# Designing an antibody Fv against UPF0102 protein DDW86_08000

The target, from a Clostridiales bacterium: MNQRKGENRILSTYRRELGKWGEEQACQYLIRQGYRIVYRNYRCPFGEVDIIASGEDQLVFAEVKTRTSTAFGTPAQAVNRKKQSRYRKAALCFLQDRHWKNASCRFDILEVFVRPDSSFHIHHIPNAYGV

The starting Fv: VH: EVQLVESGGGLVQPGGSLRLSCAASGFKIIYHAIHWVRQAPGKGLEWVASINLLIQYTSYADSVKGRFTISADTSKNTAYLQMNSLRAEDTAVYYCARANNGYDYDGAYFDYWGQGTLVTVSS VL: DIQMTQSPSSLSASVGDRVTITCRASQSISSYLAWYQQKPGKAPKLLIYSASSLQSGVPSRFSGSRSGTDFTLTISSLQPEDFATYYCQQARDVRRTFGQGTKVEIK

The predicted pose of the binder on its target:
Amino acid sequence: MNQRKGENRILSTYRRELGKWGEEQACQYLIRQGYRIVYRNYRCPFGEVDIIASGEDQLVFAEVKTRTSTAFGTPAQAVNRKKQSRYRKAALCFLQDRHWKNASCRFDILEVFVRPDSSFHIHHIPNAYGV
Amino acid sequence: EVQLVESGGGLVQPGGSLRLSCAASGFKIIYHAIHWVRQAPGKGLEWVASINLLIQYTSYADSVKGRFTISADTSKNTAYLQMNSLRAEDTAVYYCARANNGYDYDGAYFDYWGQGTLVTVSS
Amino acid sequence: DIQMTQSPSSLSASVGDRVTITCRASQSISSYLAWYQQKPGKAPKLLIYSASSLQSGVPSRFSGSRSGTDFTLTISSLQPEDFATYYCQQARDVRRTFGQGTKVEIK
Repeated sequence: MNQRKGENRILSTYRRELGKWGEEQACQYLIRQGYRIVYRNYRCPFGEVDIIASGEDQLVFAEVKTRTSTAFGTPAQAVNRKKQSRYRKAALCFLQDRHWKNASCRFDILEVFVRPDSSFHIHHIPNAYGV
Repeated sequence: EVQLVESGGGLVQPGGSLRLSCAASGFKIIYHAIHWVRQAPGKGLEWVASINLLIQYTSYADSVKGRFTISADTSKNTAYLQMNSLRAEDTAVYYCARANNGYDYDGAYFDYWGQGTLVTVSS
Repeated sequence: DIQMTQSPSSLSASVGDRVTITCRASQSISSYLAWYQQKPGKAPKLLIYSASSLQSGVPSRFSGSRSGTDFTLTISSLQPEDFATYYCQQARDVRRTFGQGTKVEIK
């Protein structure tokens, strides 16, 4: 591999590690809020879900977004309709795999904002996709 | 058990170079900022440099910028401080310290320190 | 850079005394301030973070407070093991700055 291609793979590795770290912080946040983590990084042919948690008689399907921007106030953007569809399909796959009838479900976004000093904040958007 | 162990200190002539190592155990350095802090004999603490690998960020004190380079090797779980163009005023005990990850923007503070390694710059 | 002015530079006290050390920031740093204890030949040890939060394993006789840009470390009843040098540190910026230190000596 040439040097430029090797540099791109190194940067991709750090991006992956940042995502893993952000997901871990999001899981700990949900636990502190009283949720139980049911599954992480669920994948099926139709989509994927970062965190599946339970609490308040609901299953919460959460997407984690980790930001390293120096700018504050970048809220979760509206997820496009195609991505929302894949998210819903992955949730249905999970419910079918577990034979869970009549489960009350919610789709959340967890934004993890990281400063250069590694202090961070979680912006939790409950029910981000609505009905 | 979280530990940080510095090494690589010694006697060096002005204008010389030295590389310090900070070997970490009990945590992964990719997930915590690592800082170098120095203390001249009989003097106070002076921040020198920091690295946060996770977000690819480094910072330096003005007194060392352009002469010192902080880096890390995640496969060895070790941070480094390359010191070039050393001066007598760089004589100090050099500590590495770990910053915690400050929840809810509560700041990040040095919760673990190494024992220090002495650098002496003299003719 | 943010200047941290710490006072006094030294003090003498007896076991059981109440000891107060102050630190002033040259600009607002919110509550982003830590206090460290250092004994001779040893690395610093974190005592207080976020101006007033006690680090795990630190005795409750240590406390911190903030009034604007003025910060105070208090030891309510000085013990023999508390004779050391104390440093404040601003943590608002990645580029940290420390106070000059306060040496607490036995009287």

The site combines a helical surface, including Tyr14, Glu17, Leu18, Trp21 and Arg32, with the strands and connecting loop from Val114 to Ile122. Antibody residues are prefixed H: (heavy) or L: (light) and numbered sequentially along each chain; target residues have no prefix. Every structure and outcome here is a computed prediction, not a laboratory measurement.

Each round modifies the current lead, initially the starting Fv, and is compared with it.

## Round 1

Problem: What follows from changing H:glycine 107 to proline in CDR-H3?

Solution: The variant ranks far lower and is dropped. H:Gly107 only grazes Asp117 and Ser119, yet with proline the complex cannot be modelled reliably. The rigid ring may forbid a backbone shape the loop needs.

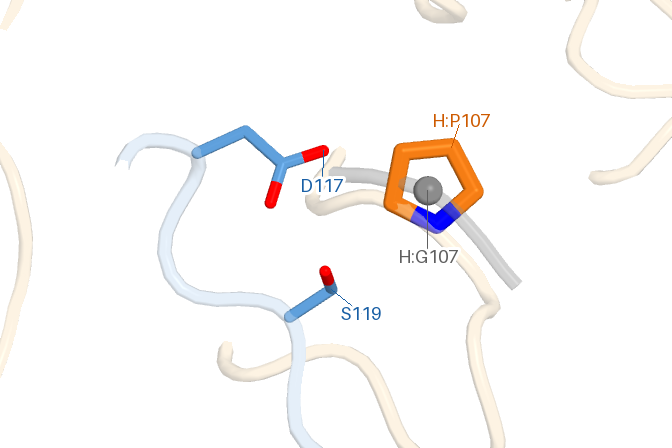
H:glycine 107 to proline near Asp117 and Ser119, with the old side chain gray, the new one orange and target residues blue. These views use one predicted model apiece and draw its polar contacts as dashes; the description keeps to bonds found in a majority of the models.

## Round 2

Problem: How does H:glutamine 56 to valine, in CDR-H2, fare?

Solution: It ranks higher and becomes the current lead. Both side chains rest against Tyr14. Compact, nonpolar valine may suit the aromatic ring, though no new contact explains the gain.

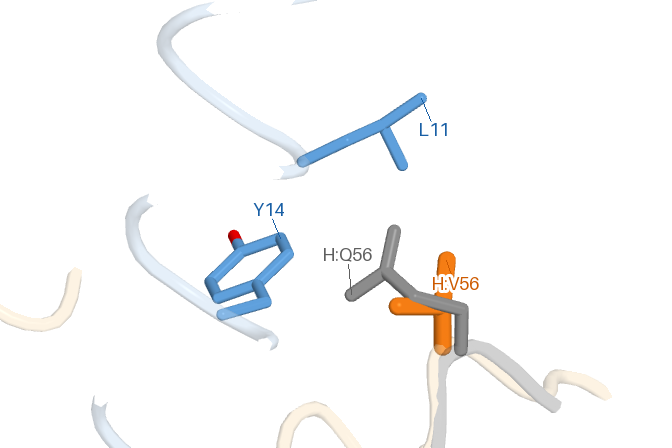
H:glutamine 56 to valine, with Leu11 and Tyr14.

## Round 3

Problem: What is the effect of H:aspartate 106 to glutamate in CDR-H3?

Solution: The ranking is essentially unchanged, so the current lead stays. Aspartate brushes Ser119, while the longer glutamate finds no lasting partner and H:Tyr105 settles against Ser119. Exchanging acids at such a peripheral position seems to matter little.

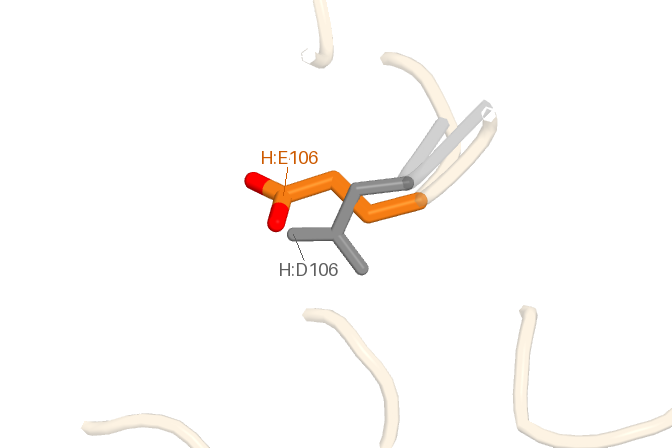
H:aspartate 106 to glutamate, with no target residue near enough to draw.

## Round 4

Problem: H:isoleucine 55 to leucine in CDR-H2 accompanies H:aspartate 104 to isoleucine in CDR-H3. What happens?

Solution: The pair is predicted to destabilize the complex severely and is discarded. In the current lead, H:Ile55 lies against Pro116, while H:Asp104 hydrogen-bonds to His121 and, backbone to backbone, to Phe120. Isoleucine cannot supply that side-chain bond, but the variant has no dependable placement, and neither substitution is isolated.

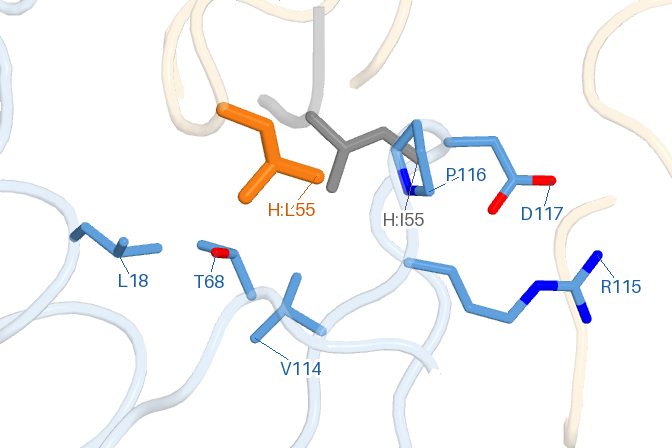
H:isoleucine 55 to leucine, with Leu18, Thr68, Val114 and Pro116.

## Round 5

Problem: How does H:aspartate 104 to glycine compare on its own?

Solution: It ranks lower and is not kept. Glycine retains the Phe120 backbone bond and adds one to Arg115, but loses the bond to His121. H:Tyr105 also lets go of Phe120, and L:Tyr32 loses its hydrogen bond to Arg115. Despite new contacts at Ser118 and Val114, the loop seems less well anchored.

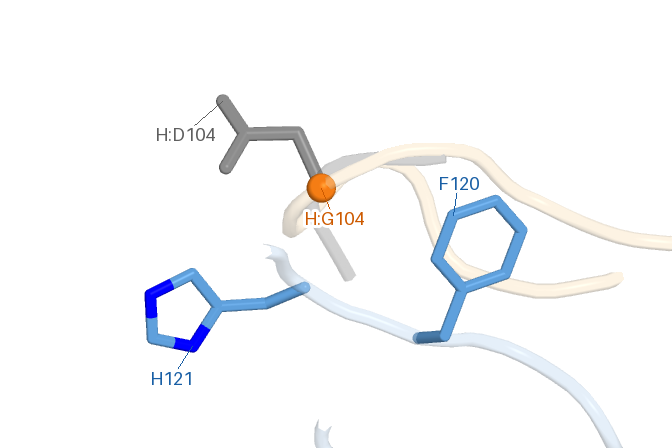
H:aspartate 104 to glycine, with Phe120 and His121.

## Round 6

Problem: What if CDR-H3 takes H:aspartate 104 to proline, H:tyrosine 105 to phenylalanine and H:aspartate 106 to glycine?

Solution: This ranks far lower, with no trustworthy binding mode, and the current lead stands. There, H:Asp104 and H:Tyr105 pair with the Phe120 backbone, and the tyrosine also touches Phe113, Arg115 and His121. Proline lacks a backbone NH and could disrupt that pairing, though the other substitutions may contribute.

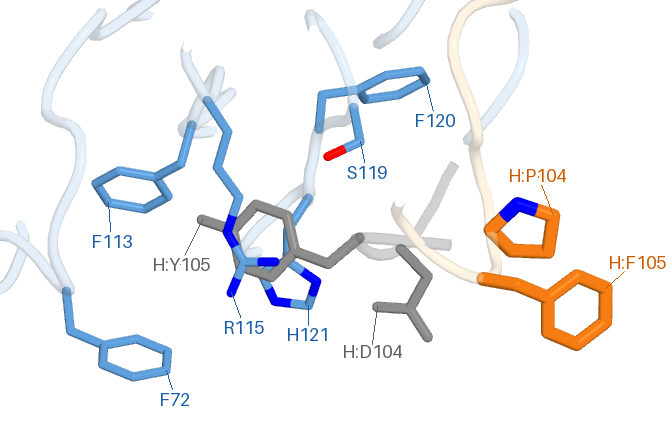
H:aspartate 104 to proline and H:tyrosine 105 to phenylalanine, overlaid on the earlier pose, with Arg115, Phe120 and His121.

## Round 7

Problem: What comes of H:asparagine 52 to phenylalanine and H:leucine 54 to tryptophan in CDR-H2, plus H:glycine 102 to valine in CDR-H3?

Solution: Strong destabilization is predicted, and the set is dropped. Beforehand, H:Asn52 skims Pro116 and Ser118, H:Leu54 nestles among Glu17, Leu18 and Trp21, and H:Gly102 bonds to the Phe120 backbone. Every replacement is bulkier, so crowding is plausible, but the model is too uncertain to locate it.

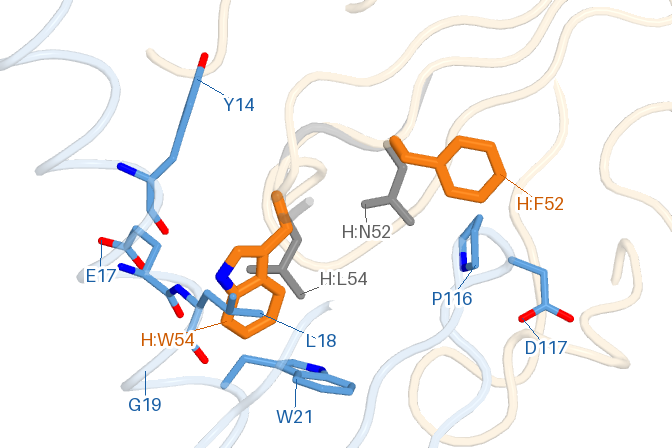
H:asparagine 52 to phenylalanine and H:leucine 54 to tryptophan, overlaid on the earlier pose, with Leu18, Trp21 and Pro116.

## Round 8

Problem: Where do H:tyrosine 103 to glutamate and H:tyrosine 105 to phenylalanine, both in CDR-H3, leave the design?

Solution: It ranks lower, so neither is kept. H:Tyr103 lies against Arg32 and Phe120; glutamate still touches Phe120 and forms a salt bridge with Arg32. H:Phe105 keeps its backbone bond to Phe120 but stops packing against that residue. The charge pair may not repay the lost aromatic packing, though either substitution could be responsible.

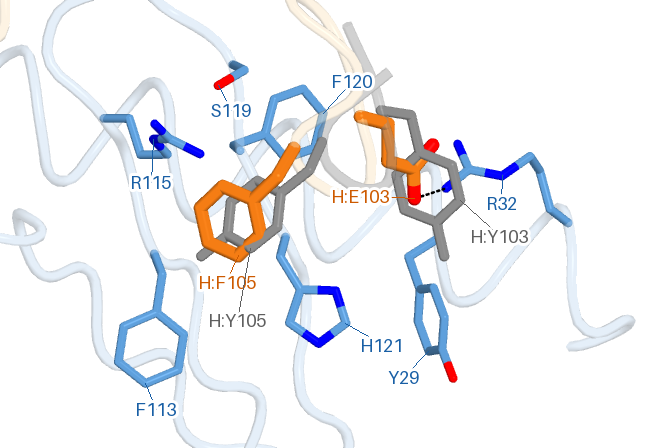
H:tyrosine 103 to glutamate and H:tyrosine 105 to phenylalanine, with Arg32, Phe120 and His121.

## Round 9

Problem: How do H:asparagine 52 to glycine, H:aspartate 104 to asparagine and, in CDR-L1, L:tyrosine 32 to phenylalanine fare together?

Solution: They rank far lower and are set aside. H:Asn104 preserves the bonds to Phe120 and His121. However, H:Gly52 has no stable contact, and L:Phe32, lacking a hydroxyl, loses the Arg115 bond. Packing on Tyr14 and Glu17 also recedes while H:Ile55 gains Val114 and Arg115, suggesting a shift away from the helix.

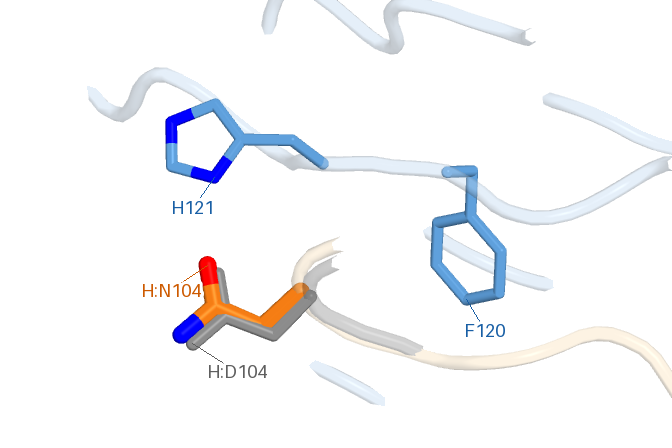
H:aspartate 104 to asparagine, with Phe120 and His121.

## Round 10

Problem: What does H:aspartate 104 to serine do alone?

Solution: The design ranks lower, and the current lead remains. Serine keeps the Phe120 backbone bond and touches Ser119, but makes no bond to His121. H:Asn101 and H:Tyr105 both lose Phe120. As with glycine, a residue too short to reach the histidine appears to unsettle its neighbors.

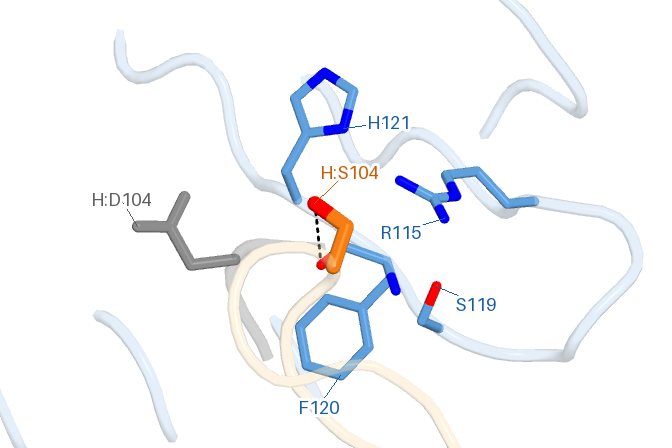
H:aspartate 104 to serine, with Ser119, Phe120 and His121.

## Round 11

Problem: What results from H:valine 56 to glutamine, H:aspartate 106 to glutamate and, in CDR-L3, L:valine 94 to leucine?

Solution: The combination ranks higher, and all three pass into the current lead. H:Gln56 still meets Tyr14, H:Glu106 has no regular partner, and L:Leu94 covers Pro116 and Asp117 as valine does. H:Ala33 gains Asp117 packing and a backbone bond to Ser118, and H:Asn52 bonds to the Arg115 backbone, although H:Tyr105 releases Arg115 and Phe120.

The longer leucine may seat the target loop better. That is plausible because glutamine alone ranks below valine and glutamate alone is neutral, but leucine is never tested separately.

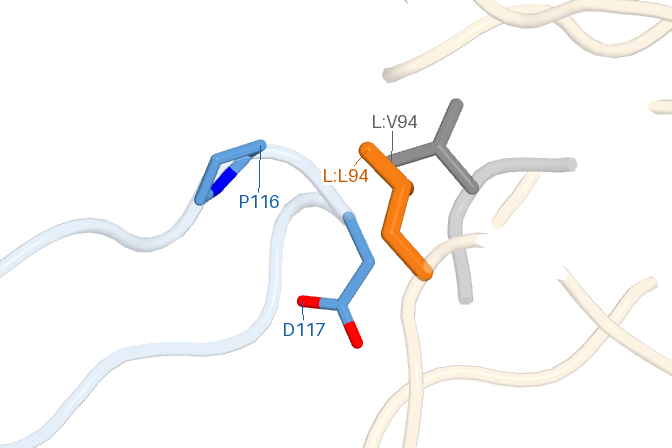
L:valine 94 to leucine, with Pro116 and Asp117.

## Round 12

Problem: What about H:isoleucine 55 to leucine with H:asparagine 100 to serine in CDR-H3?

Solution: The pair ranks about level and is not adopted. Leucine trades Thr68 for Val114 while keeping Pro116, and position 100 stays marginal, near Asp117. Gains by H:Asn52 and H:Tyr105 seem to offset the loss of the recent H:Ala33 and H:Asn52 contacts. Leucine's tolerance here casts suspicion on H:Ile104 in round 4.

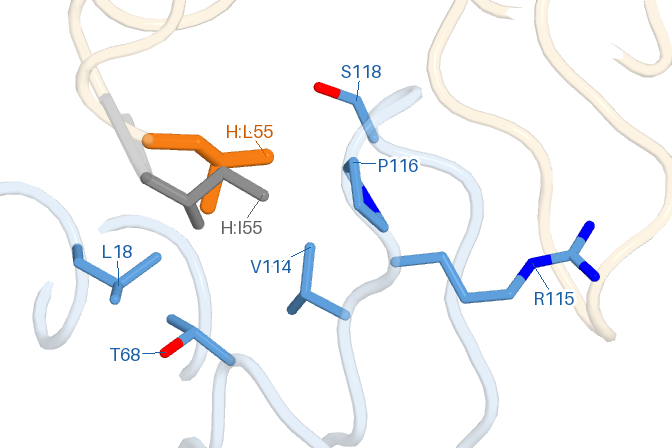
H:isoleucine 55 to leucine, with Thr68, Val114 and Pro116.

## Round 13

Problem: How does the complex respond to H:tyrosine 103 to proline, H:aspartate 104 to asparagine and L:leucine 94 to valine?

Solution: It is predicted to be greatly destabilized, so the current lead holds. Of the tyrosine's partners, Tyr29, Arg32, Phe120 and Ile122, proline keeps only Phe120. H:Asn104 loses Phe120 and His121. L:Val94 still touches Pro116 and Asp117, but the salt bridge from L:Arg96 to Asp117 disappears. Since asparagine holds its bonds in round 9, proline may be distorting the loop.

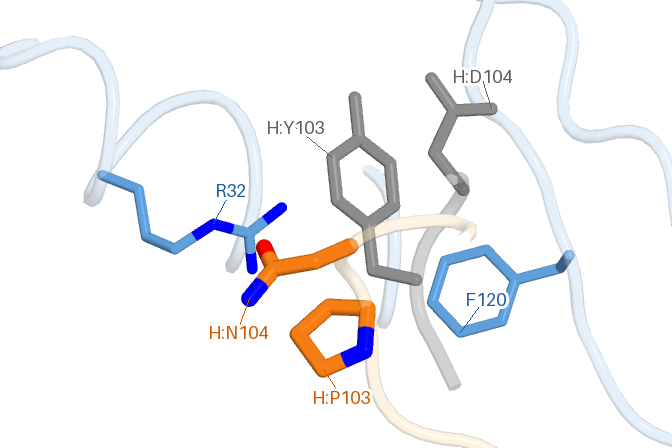
H:tyrosine 103 to proline and H:aspartate 104 to asparagine, with Arg32 and Phe120, the old binder overlaid on the new pose.

## Round 14

Problem: What follows from H:asparagine 52 to leucine with H:glycine 102 to alanine?

Solution: The variant ranks far lower, cannot be placed with confidence and is dropped. Leucine cannot reproduce the asparagine side chain's bonds to the Arg115 and Pro116 backbone. Alanine adds a methyl where glycine bonds closely to the Phe120 backbone. Either could account for the result.

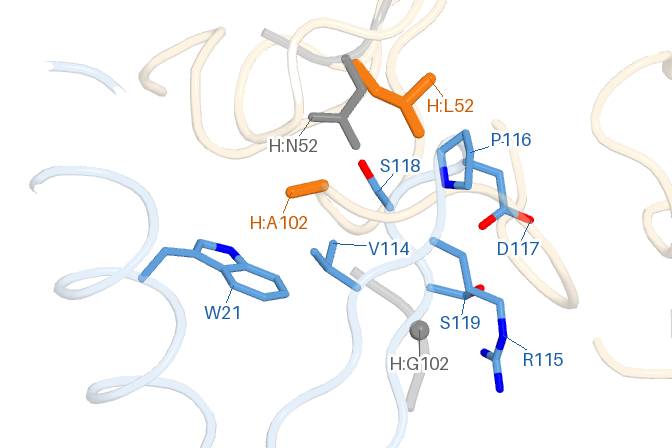
H:asparagine 52 to leucine and H:glycine 102 to alanine, overlaid on the earlier pose, with Trp21, Arg115 and Pro116.

## Round 15

Problem: How do H:tyrosine 103 to phenylalanine and H:alanine 108 to threonine, both in CDR-H3, compare?

Solution: Together they are predicted to stabilize the complex, and both enter the current lead. Phenylalanine keeps Tyr29, Arg32 and Phe120 but loses Ile122. Alanine merely rests on Asp117 and Ser119, whereas threonine hydrogen-bonds to the Asp117 backbone and packs against Ser118 and Ser119. H:Tyr31 and H:Asn101 also gain bonds to Trp21. Threonine's hydroxyl is an appealing explanation, but the credit cannot be divided.

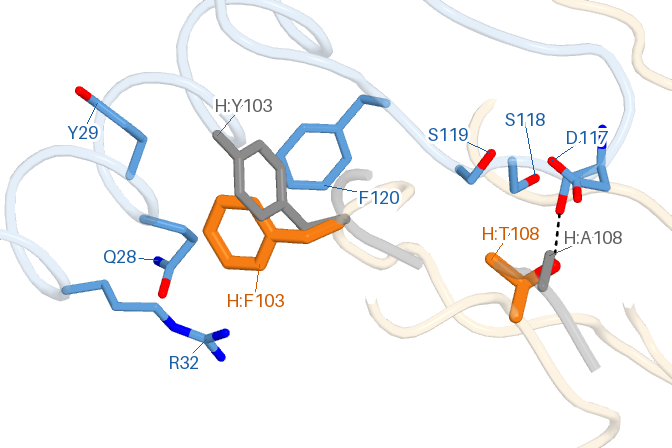
H:tyrosine 103 to phenylalanine and H:alanine 108 to threonine, with Tyr29, Arg32, Asp117 and Phe120.

## What the target wants

The best design overall comes from round 15: VH: EVQLVESGGGLVQPGGSLRLSCAASGFKIIYHAIHWVRQAPGKGLEWVASINLLIQYTSYADSVKGRFTISADTSKNTAYLQMNSLRAEDTAVYYCARANNGFDYEGTYFDYWGQGTLVTVSS VL: DIQMTQSPSSLSASVGDRVTITCRASQSISSYLAWYQQKPGKAPKLLIYSASSLQSGVPSRFSGSRSGTDFTLTISSLQPEDFATYYCQQARDLRRTFGQGTKVEIK

It ranks far higher than the start and has a confidently modelled interface. The net changes are H:Phe103, H:Glu106, H:Thr108 and L:Leu94.

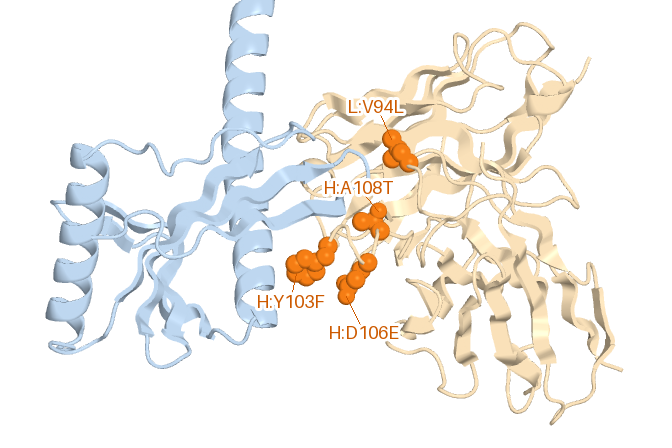
The final complex, with the target pale blue, the binder pale orange and side chains that differ from the start as orange spheres.

On the helical surface, the predictions favor nonpolar packing by H:Ile30 on Tyr14 and H:Leu54 on Leu18 and Trp21, with hydrogen bonds from H:Tyr31 and H:Asn101. An aromatic ring at H:103 spans Tyr29, Arg32 and Phe120. In the final model, Arg32 also takes a hydrogen bond from H:Tyr105 and a salt bridge from H:Glu106.

Around Pro116, they favor aliphatic side chains at H:55 and L:94, alongside polar partners: H:Asn52 and H:Thr108 for the target's backbone, and L:Arg96 for Asp117. Along the strand, they favor H:Gly102 and H:Asp104 pairing with the Phe120 backbone, with the aspartate also reaching His121.

The predictions argue against shortening H:Asp104 and against proline at H:107. On evidence from combined substitutions only, they also disfavor proline at H:103 or H:104, replacing H:Asn52 and enlarging H:Gly102.